Engineer: The target is a HicA family toxin from a bacterial type II toxin-antitoxin system, and the binder is a nanobody.

The target sequence is: MASRKRKDVETALQRKGFVQTDGDHHYYAYHELGSNKKTAIFTKTSHSGSDLDDFLLARMAKQCRLNKRDFMSLIDCPLDQESYERKVLPPKSSP

The starting nanobody is: EVQLVESGGGLVQAGGSLRLSCVASGIEDFNGAHAWYRQPPGNERDWVATIWDSDTYYADSVKGRFTVSRDNAKNTLYLQMNSLEPEDTATYYCWDEDNKIWGQGTLVTVSS

Here is the predicted structure of the unmutated complex.
């Protein structure tokens, strides 16, 4: 059973291209590398608690279009923003 | 097999409203992530809105004017578009994230 500090996860997300959206919830929207365009990928944290337990981390992973292992790699490193974007957004010049 | 069919597009005056529908067939659980995208003439497909569980998310250009919703009993995704502008002219597509499937699109033309 793994947990992480909410603030640490939020900081890590912001380092990987997620931007906190306006509002009173802790919503984070992924913005494309280079263009900085907002995408369909969002995740959120609650106002309650300082820790994110295994269930909450798994839910955030799904919201980020990742399995739990890859999400933890995104948060803890080494999955960088470029590699993340390649995993979750389709390649462009597809025939 | 899952299929998505959009409808409700057409010609509308600026300031007007339209409601788009996307009917899914061959799906047992319509609770996954669903989205609307649009492709303006000569441009790339852009994200418009997403619904996941009870949460909705919108691109900045449509926030406050468009509302995404769904009716799970009818396997239908909706996009209510109000205060339409000529810049909203595009072919609108629905997207099923779980199955990675696009609909065929419905054209919306907003005249000035």
């Amino acid at each position: 059973m793994a947990s992480r500090k909410r603030k640490d996860v939020e900081t890590a997300l912001q380092r990987k291209g997620f931007v906190q959206t306006d509002g009173d919830h802790h919503y984070y929207a992924y913005h494309e590398l280079g263009s900085n365009k907002k995408t369909a990928i969002f995740t959120k944290t609650s106002h309650s608690g300082s820790d994110l337990d295994d269930f909450l981390l798994a839910r955030m992973a799904k919201q980020c279009r990742l399995n739990k292992r890859d999400f933890m790699s995104l948060i803890d490193c080494p999955l960088d923003q470029e590699s993340y974007e390649r995993k979750v957004l389709p390649p462009k010049s597809s025939p | 097999e899952v299929q998505l069919v959009e409808s409700g597009g057409g010609l509308v005056q600026a300031g007007g409203s339209l409601r788009l529908s996307c009917v899914a067939s061959g799906i047992e659980d319509f609770n996954g992530a669903h989205a609307w995208y649009r492709q303006p003439p000569g441009n790339e497909r852009d994200w418009v809105a997403t619904i996941w569980d009870s949460d909705t998310y919108y691109a900045d250009s449509v926030k406050g004017r468009f509302t995404v919703s769904r009716d799970n009993a009818k396997n239908t995704l909706y996009l209510q578009m109000n205060s339409l502008e000529p810049e909203d002219t595009a072919t609108y597509y629905c997207w099923d994230e779980d199955n990675k499937i696009w609909g065929q699109g419905t054209l919306v033309t907003v005249s000035s």

How does it sit?

Analyst: Every structure here is a model, and computation alone decides whether a mutation helps, hurts or leaves binding unchanged. Numbering is sequential along each chain, with no antibody scheme.

In the nanobody's framework, Trp47 lies against target Lys38, Thr39, Ala40 and Phe42, while Asp46 and Asp60 form salt bridges with target Lys37 and Lys38, respectively. In CDR2, Trp52 rests on target Lys62 and Gln63, Tyr57 on target Tyr27 and Phe42, and Asp55 pairs with target Lys44. From CDR3, Glu97 pairs with target Arg65. This design is our first reference, the best so far, on which each step builds.

Engineer: The first step mutates the nanobody's aspartate 53 to tyrosine, aspartate 55 to asparagine, and tyrosines 57 and 58 to phenylalanine. What happens?

Analyst: Besides the contacts of Asp55 and Tyr57, Tyr58 grazes target Lys38, and Asp53 has no steady partner. The set is predicted to weaken binding greatly, and no reliable pose emerges. Losing the charge facing target Lys44 may contribute, but the mutations can't be separated.

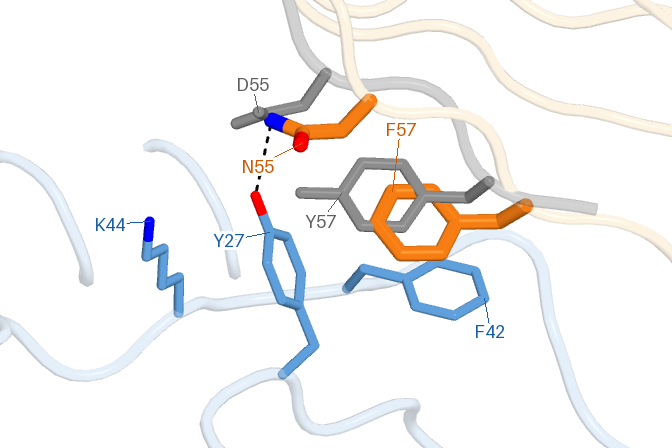
Tyrosine 57 to phenylalanine and aspartate 55 to asparagine near target Tyr27, Phe42 and Lys44, with old side chains gray, new ones orange and target residues blue. Here and below, any dashes link polar atoms that lie close in one sampled model; the description keeps to bonds found in a majority of the models.

Engineer: What about glycine 32 to asparagine, in CDR1?

Analyst: Gly32 makes no lasting contact. The mutation is predicted to be tolerated, with no clear gain, so the reference stays. Asn32 finds no partner either, although elsewhere nanobody Tyr37 and Trp95 meet target Pro90, and nanobody Glu44 pairs with target Lys92.

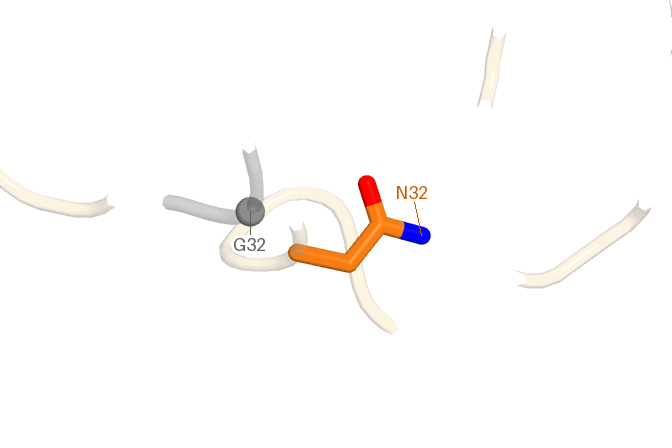
Glycine 32 to asparagine, with no target residue near enough to draw.

Engineer: And alanine 33 to valine, threonine 50 to isoleucine, tyrosine 57 to phenylalanine and glutamate 97 to leucine?

Analyst: Ala33 brushes target Arg65 and Thr50 brushes target Ala40, while Tyr57 and Glu97 hold their starting contacts. Predicted affinity is far lower, and the complex can't be placed with confidence. Every replacement is more hydrophobic, and leucine cannot balance the arginine's charge, which may be part of the cost.

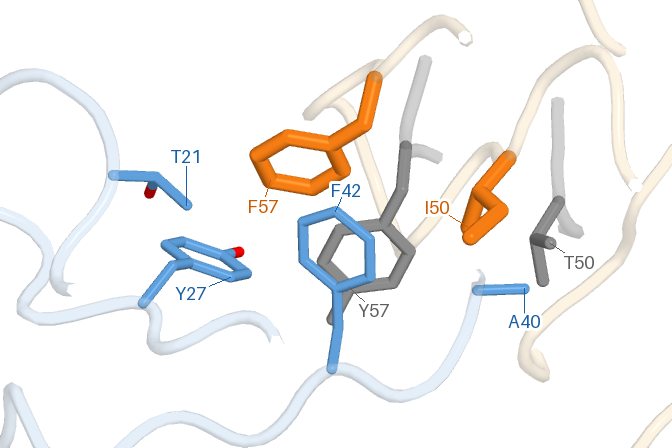
Tyrosine 57 to phenylalanine and threonine 50 to isoleucine, with target Tyr27, Ala40 and Phe42.

Engineer: Suppose we combine glycine 32 to asparagine, alanine 33 to proline, tyrosine 57 to serine and glutamate 97 to aspartate.

Analyst: Gly32 is free, Ala33 and Glu97 face target Arg65, and Tyr57 covers target Tyr27 and Phe42. The modelled interaction gets much stronger, and this becomes the reference.

The pose shifts. Asn32 meets target Lys62, Pro33 packs against target Arg65, Asp97 keeps the salt bridge, and Ser57 still touches target Phe42. Nanobody Thr50 gains a hydrogen bond to the backbone of target Ala40, and nanobody Trp52 trades target Lys62 for Phe42. Shorter side chains at 57 and 97 may let the nanobody settle differently, but no single mutation can take the credit.

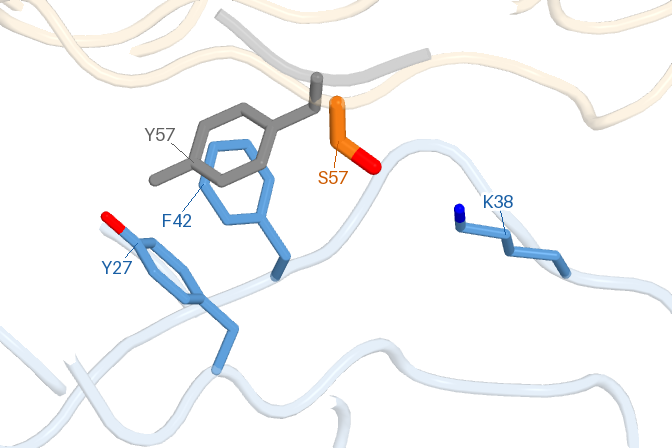
Tyrosine 57 to serine, with target Tyr27, Lys38 and Phe42.

Engineer: From there, what does tryptophan 52 to serine do?

Analyst: Trp52 now hydrogen-bonds to the backbone of target Phe42 and lies against that residue, Thr43, Lys44 and Gln63. Predicted affinity is about the same, and the reference keeps tryptophan. Ser52 only skims target Phe42 and Gln63. A new hydrogen bond from nanobody Asn32 to target Arg59 might compensate, but the contacts don't fully explain the result.

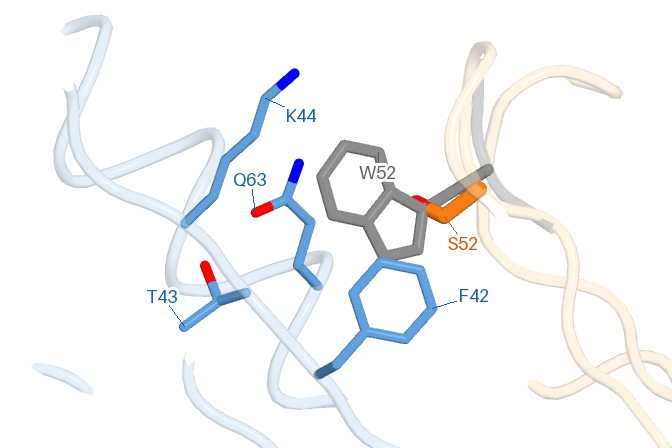
Tryptophan 52 to serine, with target Phe42, Thr43, Lys44 and Gln63.

Engineer: How about asparagine 31 to tyrosine?

Analyst: Asn31, in CDR1, has no steady partner. The modelled interaction is essentially unchanged, so we keep asparagine. Tyr31 does reach target Arg59, but this probably peripheral contact seems to add little.

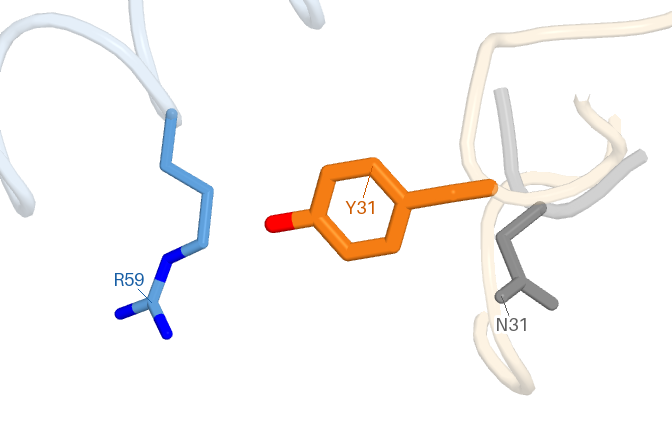
Asparagine 31 to tyrosine, with target Arg59.

Engineer: And aspartate 97 to phenylalanine?

Analyst: Asp97 lies against target Arg65 and forms a salt bridge with it. The mutation is predicted to weaken binding. Phe97 packs against target Ala40 and Arg65, while nanobody Trp52 slips from target Phe42 back to Lys62. An aromatic ring can sit well on arginine, but here it apparently doesn't repay the lost charge pair.

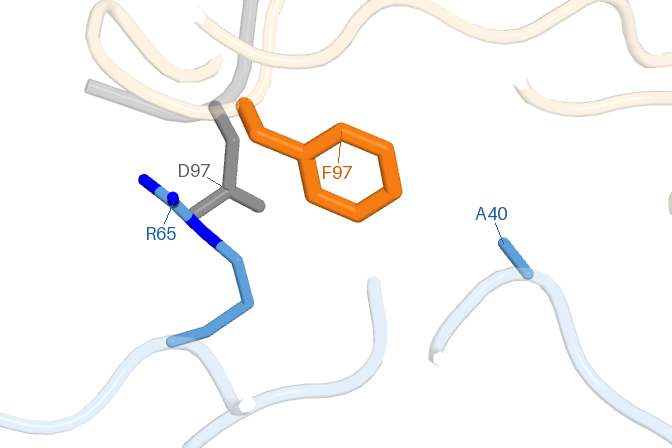
Aspartate 97 to phenylalanine, with target Ala40 and Arg65.

Engineer: Take proline 33 to alanine, serine 57 to methionine, aspartate 98 to serine and lysine 100 to arginine together.

Analyst: Pro33 rests on target Arg65, Ser57 on target Phe42, and Asp98 pairs with target Lys62. Lys100 is unengaged. The combination is predicted to be damaging. Met57 adds target Thr21, and Arg100 hydrogen-bonds to the backbone of target Val88 and Leu89. However, Ser98 loses the salt bridge, Ala33 hardly reaches the arginine, and nanobody Trp52 stops packing on target Phe42. Those losses seem to outweigh the gains.

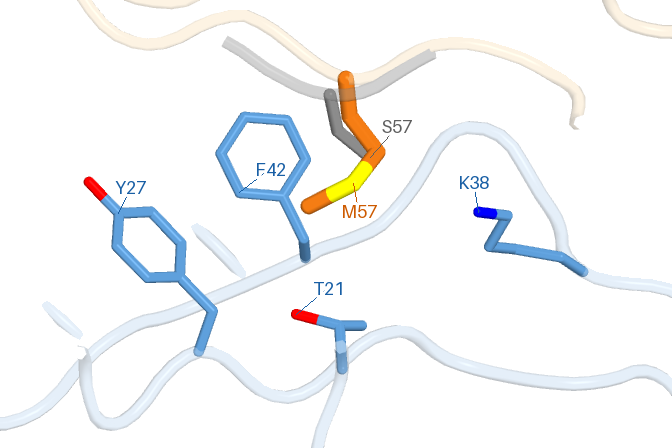
Serine 57 to methionine, with target Thr21, Tyr27, Lys38 and Phe42.

Engineer: What happens with threonine 50 to glycine?

Analyst: Thr50 hydrogen-bonds to the backbone of target Ala40 and nestles against Ala40 and Phe42. The modelled interaction gets much weaker. Gly50 holds nothing, and nanobody Trp52 loses its packing on target Phe42, though nanobody Arg45 gains contact with target Lys92. Removing the side chain likely leaves both a gap and an unpartnered backbone group.

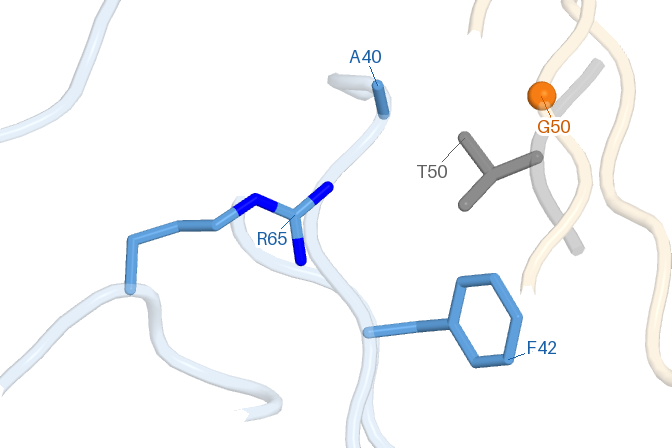
Threonine 50 to glycine, with target Ala40, Phe42 and Arg65.

Engineer: And threonine 50 to isoleucine?

Analyst: This replaces the same hydrogen bond and packing. Predicted affinity is lower, though less severely than with glycine. Ile50 still packs against target Ala40 and Phe42 but has no hydroxyl for the bond, and nanobody Trp52 moves from target Phe42 to Lys62. The pair of results suggests that threonine's shape and its hydroxyl both count.

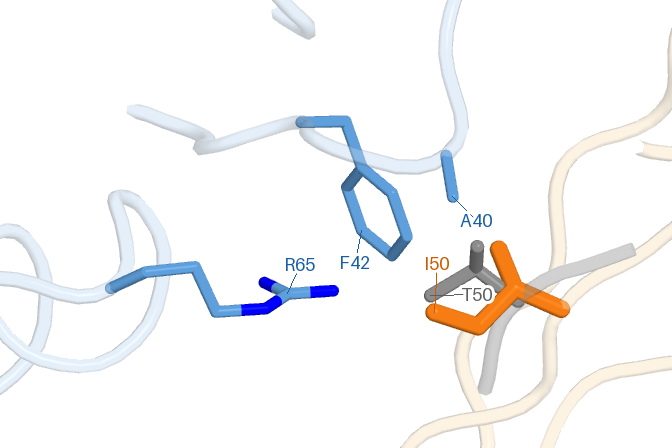
Threonine 50 to isoleucine, with target Ala40, Phe42 and Arg65.

Engineer: Now consider proline 33 to tyrosine, serine 57 to alanine, tyrosine 58 to isoleucine and aspartate 97 to asparagine.

Analyst: Pro33 and Asp97 engage target Arg65, Ser57 touches target Phe42, and the backbone of Tyr58 hydrogen-bonds to target Lys38. This set is predicted to be very damaging, with no dependable pose to inspect. Adding bulk beside the arginine while removing its countercharge is one possible cause.

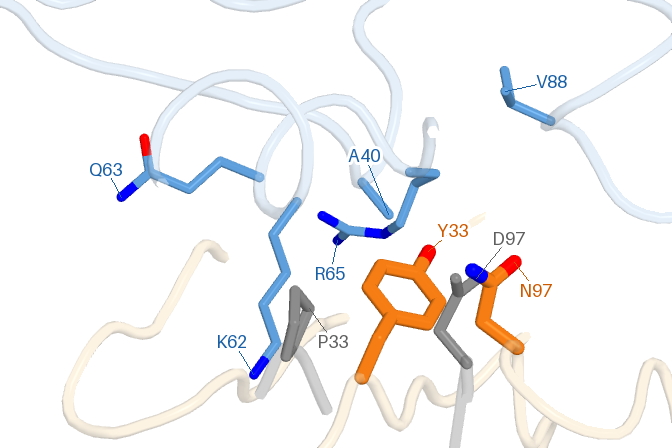
Proline 33 to tyrosine and aspartate 97 to asparagine, with target Lys62, Gln63 and Arg65.

Engineer: What does proline 33 to alanine do alone?

Analyst: Pro33 sets its ring against target Arg65. With alanine, the modelled interaction gets weaker. Ala33 scarcely touches the arginine, and nanobody Trp52 no longer packs against target Phe42. Proline probably supplies a compact contact surface while restraining CDR1, so this mutation could account for some of the earlier loss in the set that contained it.

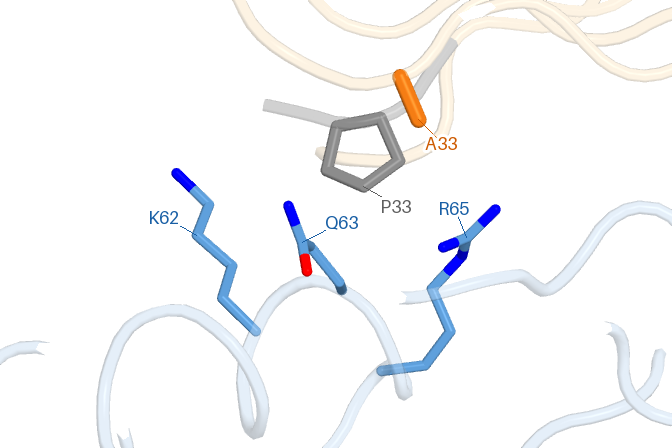
Proline 33 to alanine, with target Lys62, Gln63 and Arg65.

Engineer: How about asparagine 32 to tryptophan, tryptophan 52 to leucine, threonine 56 to leucine and aspartate 97 to glutamate?

Analyst: Asn32 touches target Lys62, Trp52 spans target Phe42 to Lys44 and Gln63, Thr56 grazes target Phe42, and Asp97 pairs with target Arg65. Predicted affinity is much lower. Trp32 and Leu56 find no steady partners, and Leu52 keeps only target Phe42 and Gln63, without the hydrogen bond. Glu97 preserves the salt bridge, so that pairing seems insufficient by itself.

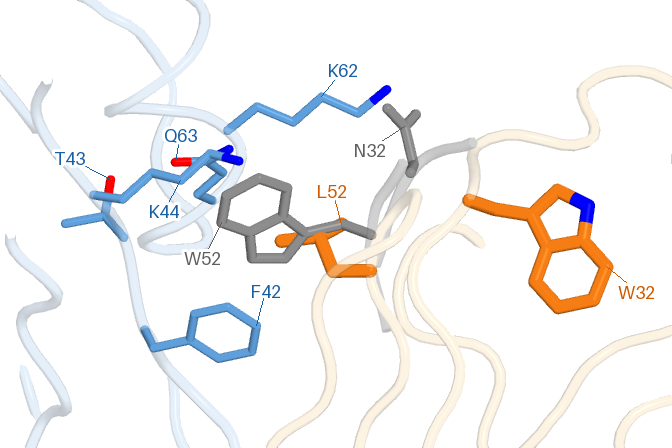
Tryptophan 52 to leucine and asparagine 32 to tryptophan, with target Phe42, Lys44, Lys62 and Gln63.

Engineer: And aspartate 55 to tryptophan?

Analyst: Asp55 hydrogen-bonds to target Tyr27, lies against target Phe42 and Lys44, and forms a salt bridge with the lysine. The mutation is predicted to weaken binding sharply, and no trustworthy pose remains. A large neutral ring presumably suits this polar site poorly, though lost charge and added bulk can't be told apart.

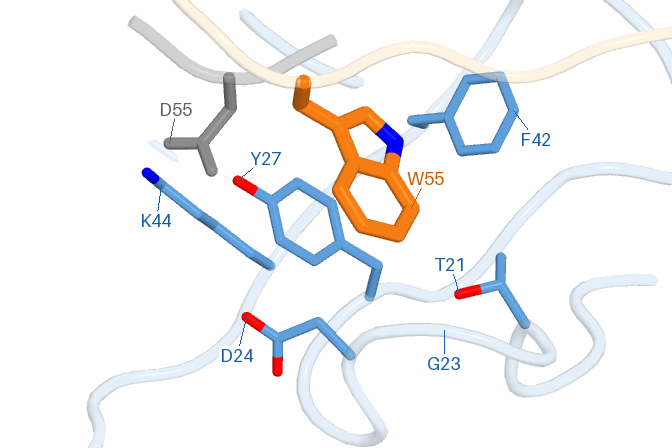
Aspartate 55 to tryptophan, with target Asp24, Tyr27, Phe42 and Lys44.

Engineer: Next door, what about threonine 56 to leucine?

Analyst: Thr56 only brushes target Phe42. Leucine is predicted to be damaging. It brushes the same residue, but nanobody Trp52 loses its packing there and nanobody Asp55 loses its hydrogen bond to target Tyr27. Threonine may matter by holding CDR2 in shape for its neighbors.

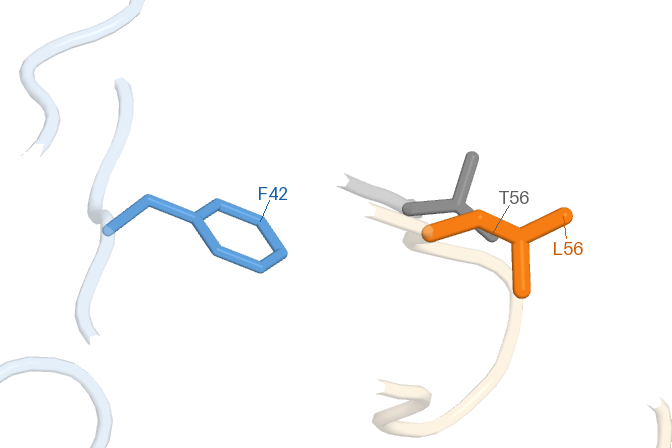
Threonine 56 to leucine, with target Phe42.

Engineer: And serine 54 to aspartate?

Analyst: Ser54, also in CDR2, has no steady target contact. The mutation is predicted to be advantageous, and it joins the reference. Asp54 has no steady contact either, although nanobody Pro33 now also reaches target Lys62. Extra negative charge may suit this lysine- and arginine-rich surface, or the loop may adjust. The contacts don't settle which.

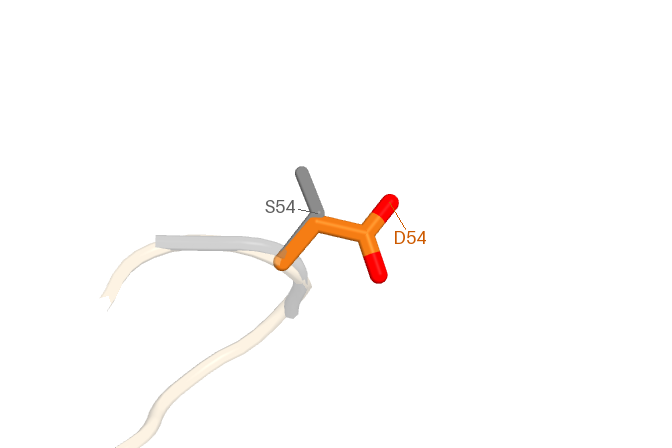
Serine 54 to aspartate, with no target residue close enough to show.

Engineer: On that reference, what about asparagine 31 to glycine, asparagine 32 to histidine, proline 33 to alanine and tryptophan 52 to isoleucine?

Analyst: Asn31 is free, Asn32 touches target Lys62, and Pro33 touches target Lys62 and Arg65. Trp52 still spans target Phe42 to Lys44 and Gln63. The modelled interaction becomes far weaker. Gly31 stays free and His32 keeps the lysine, but Ala33 just grazes the arginine and Ile52 retains only target Phe42. Nanobody Asp98 also loses its salt bridge with target Lys62. Several smaller losses probably add up.

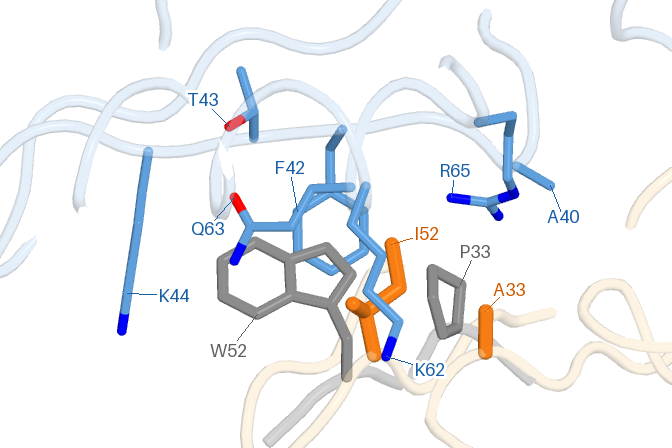
Tryptophan 52 to isoleucine and proline 33 to alanine, with target Phe42, Lys44, Lys62 and Arg65.

Engineer: And tryptophan 52 to isoleucine by itself?

Analyst: Trp52 brings that broad packing and its hydrogen bond to the backbone of target Phe42. Predicted affinity is lower. Ile52 touches target Phe42 and Gln63 without the bond, and nanobody Asn32 and Pro33 both let go of target Lys62. Since serine was tolerated on the previous reference, lost bulk alone is an unlikely explanation. The branched side chain may unsettle the neighboring loop.

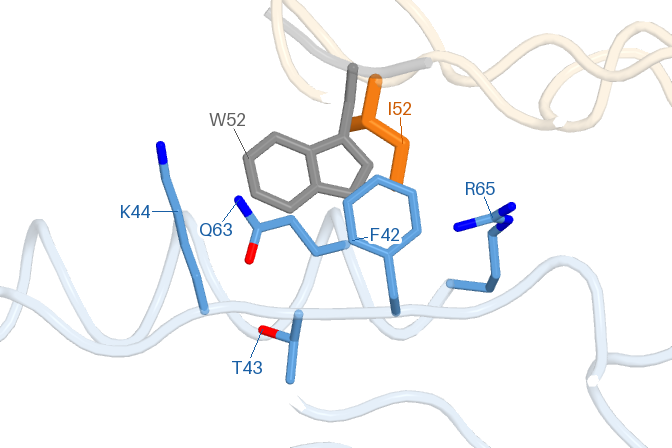
Tryptophan 52 to isoleucine, with target Phe42, Thr43, Lys44 and Gln63.

Engineer: What about proline 33 to tyrosine, threonine 50 to valine, tryptophan 52 to tyrosine and aspartate 97 to tyrosine?

Analyst: Pro33 rests on target Lys62 and Arg65, Thr50 and Trp52 bond to the target backbone at Ala40 and Phe42, and Asp97 pairs with target Arg65. Together the mutations are predicted to weaken binding greatly.

The pose shifts. Tyr33 touches target Lys62 and Gln63, bonding to the latter's backbone, and Tyr52 moves to target Arg59, Lys62 and Gln63. Val50 and Tyr97 keep their packing but lose the hydrogen bond and salt bridge. The framework gains bonds to target Lys37 and Lys38, yet the nanobody's hold on target Pro90 and its backbone bond to target Lys92 disappear. The added rings may force a poorer fit.

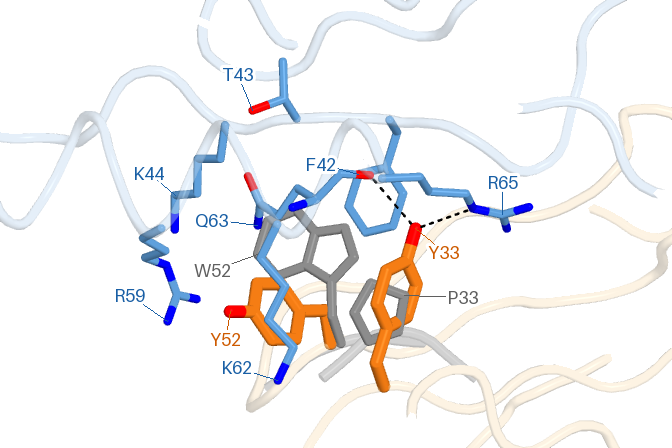
Tryptophan 52 to tyrosine and proline 33 to tyrosine, with target Phe42, Arg59, Lys62, Gln63 and Arg65.

Engineer: Which design comes out best overall?

Analyst: The one carrying glycine 32 to asparagine, alanine 33 to proline, serine 54 to aspartate, tyrosine 57 to serine and glutamate 97 to aspartate. Its predicted affinity is far higher than the start's, and its interface is modelled with confidence.

Its sequence is: EVQLVESGGGLVQAGGSLRLSCVASGIEDFNNPHAWYRQPPGNERDWVATIWDDDTSYADSVKGRFTVSRDNAKNTLYLQMNSLEPEDTATYYCWDDDNKIWGQGTLVTVSS

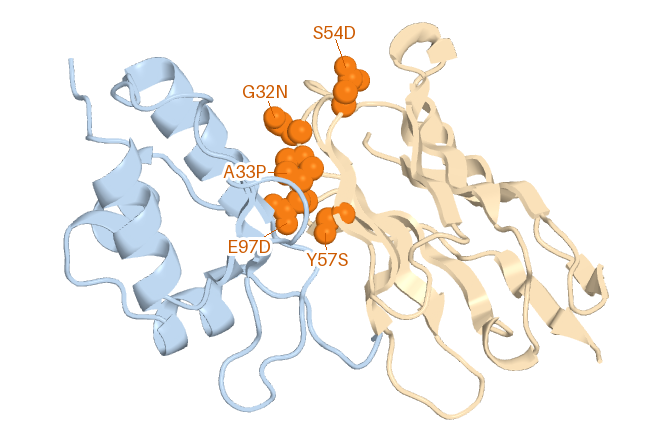
The whole final complex, target pale blue and nanobody pale orange, with side chains that differ from the start as orange spheres.

Engineer: So what does this target want from a binder?

Analyst: The predictions favor acidic side chains facing its basic ones: nanobody Asp55 at target Lys44 and Asp97 at target Arg65. Nanobody Asp53 and Asp98 also pair with target Arg59 and Lys62, though neither is tested alone, and Asp54 helps without a direct partner.

Along target Ala40 to Lys44, they favor a small hydroxyl-bearing side chain at nanobody position 50, with Thr56 retained in the loop. Tryptophan fits at 52, although serine is tolerated, and the best design has a small serine at 57. Against target Lys62 and Arg65, compact proline suits nanobody position 33. Further support comes from nanobody Trp47 on target Lys38 to Ala40, and nanobody Tyr37, Trp95 and Trp102 around target Pro90.

The modelled results argue against replacing nanobody Asp55 or Asp97 with aromatic rings, stripping the hydroxyl from Thr50, shrinking Pro33, or putting isoleucine at 52 or leucine at 56. Here, extra hydrophobic contact is not predicted to repay a lost salt bridge or hydrogen bond.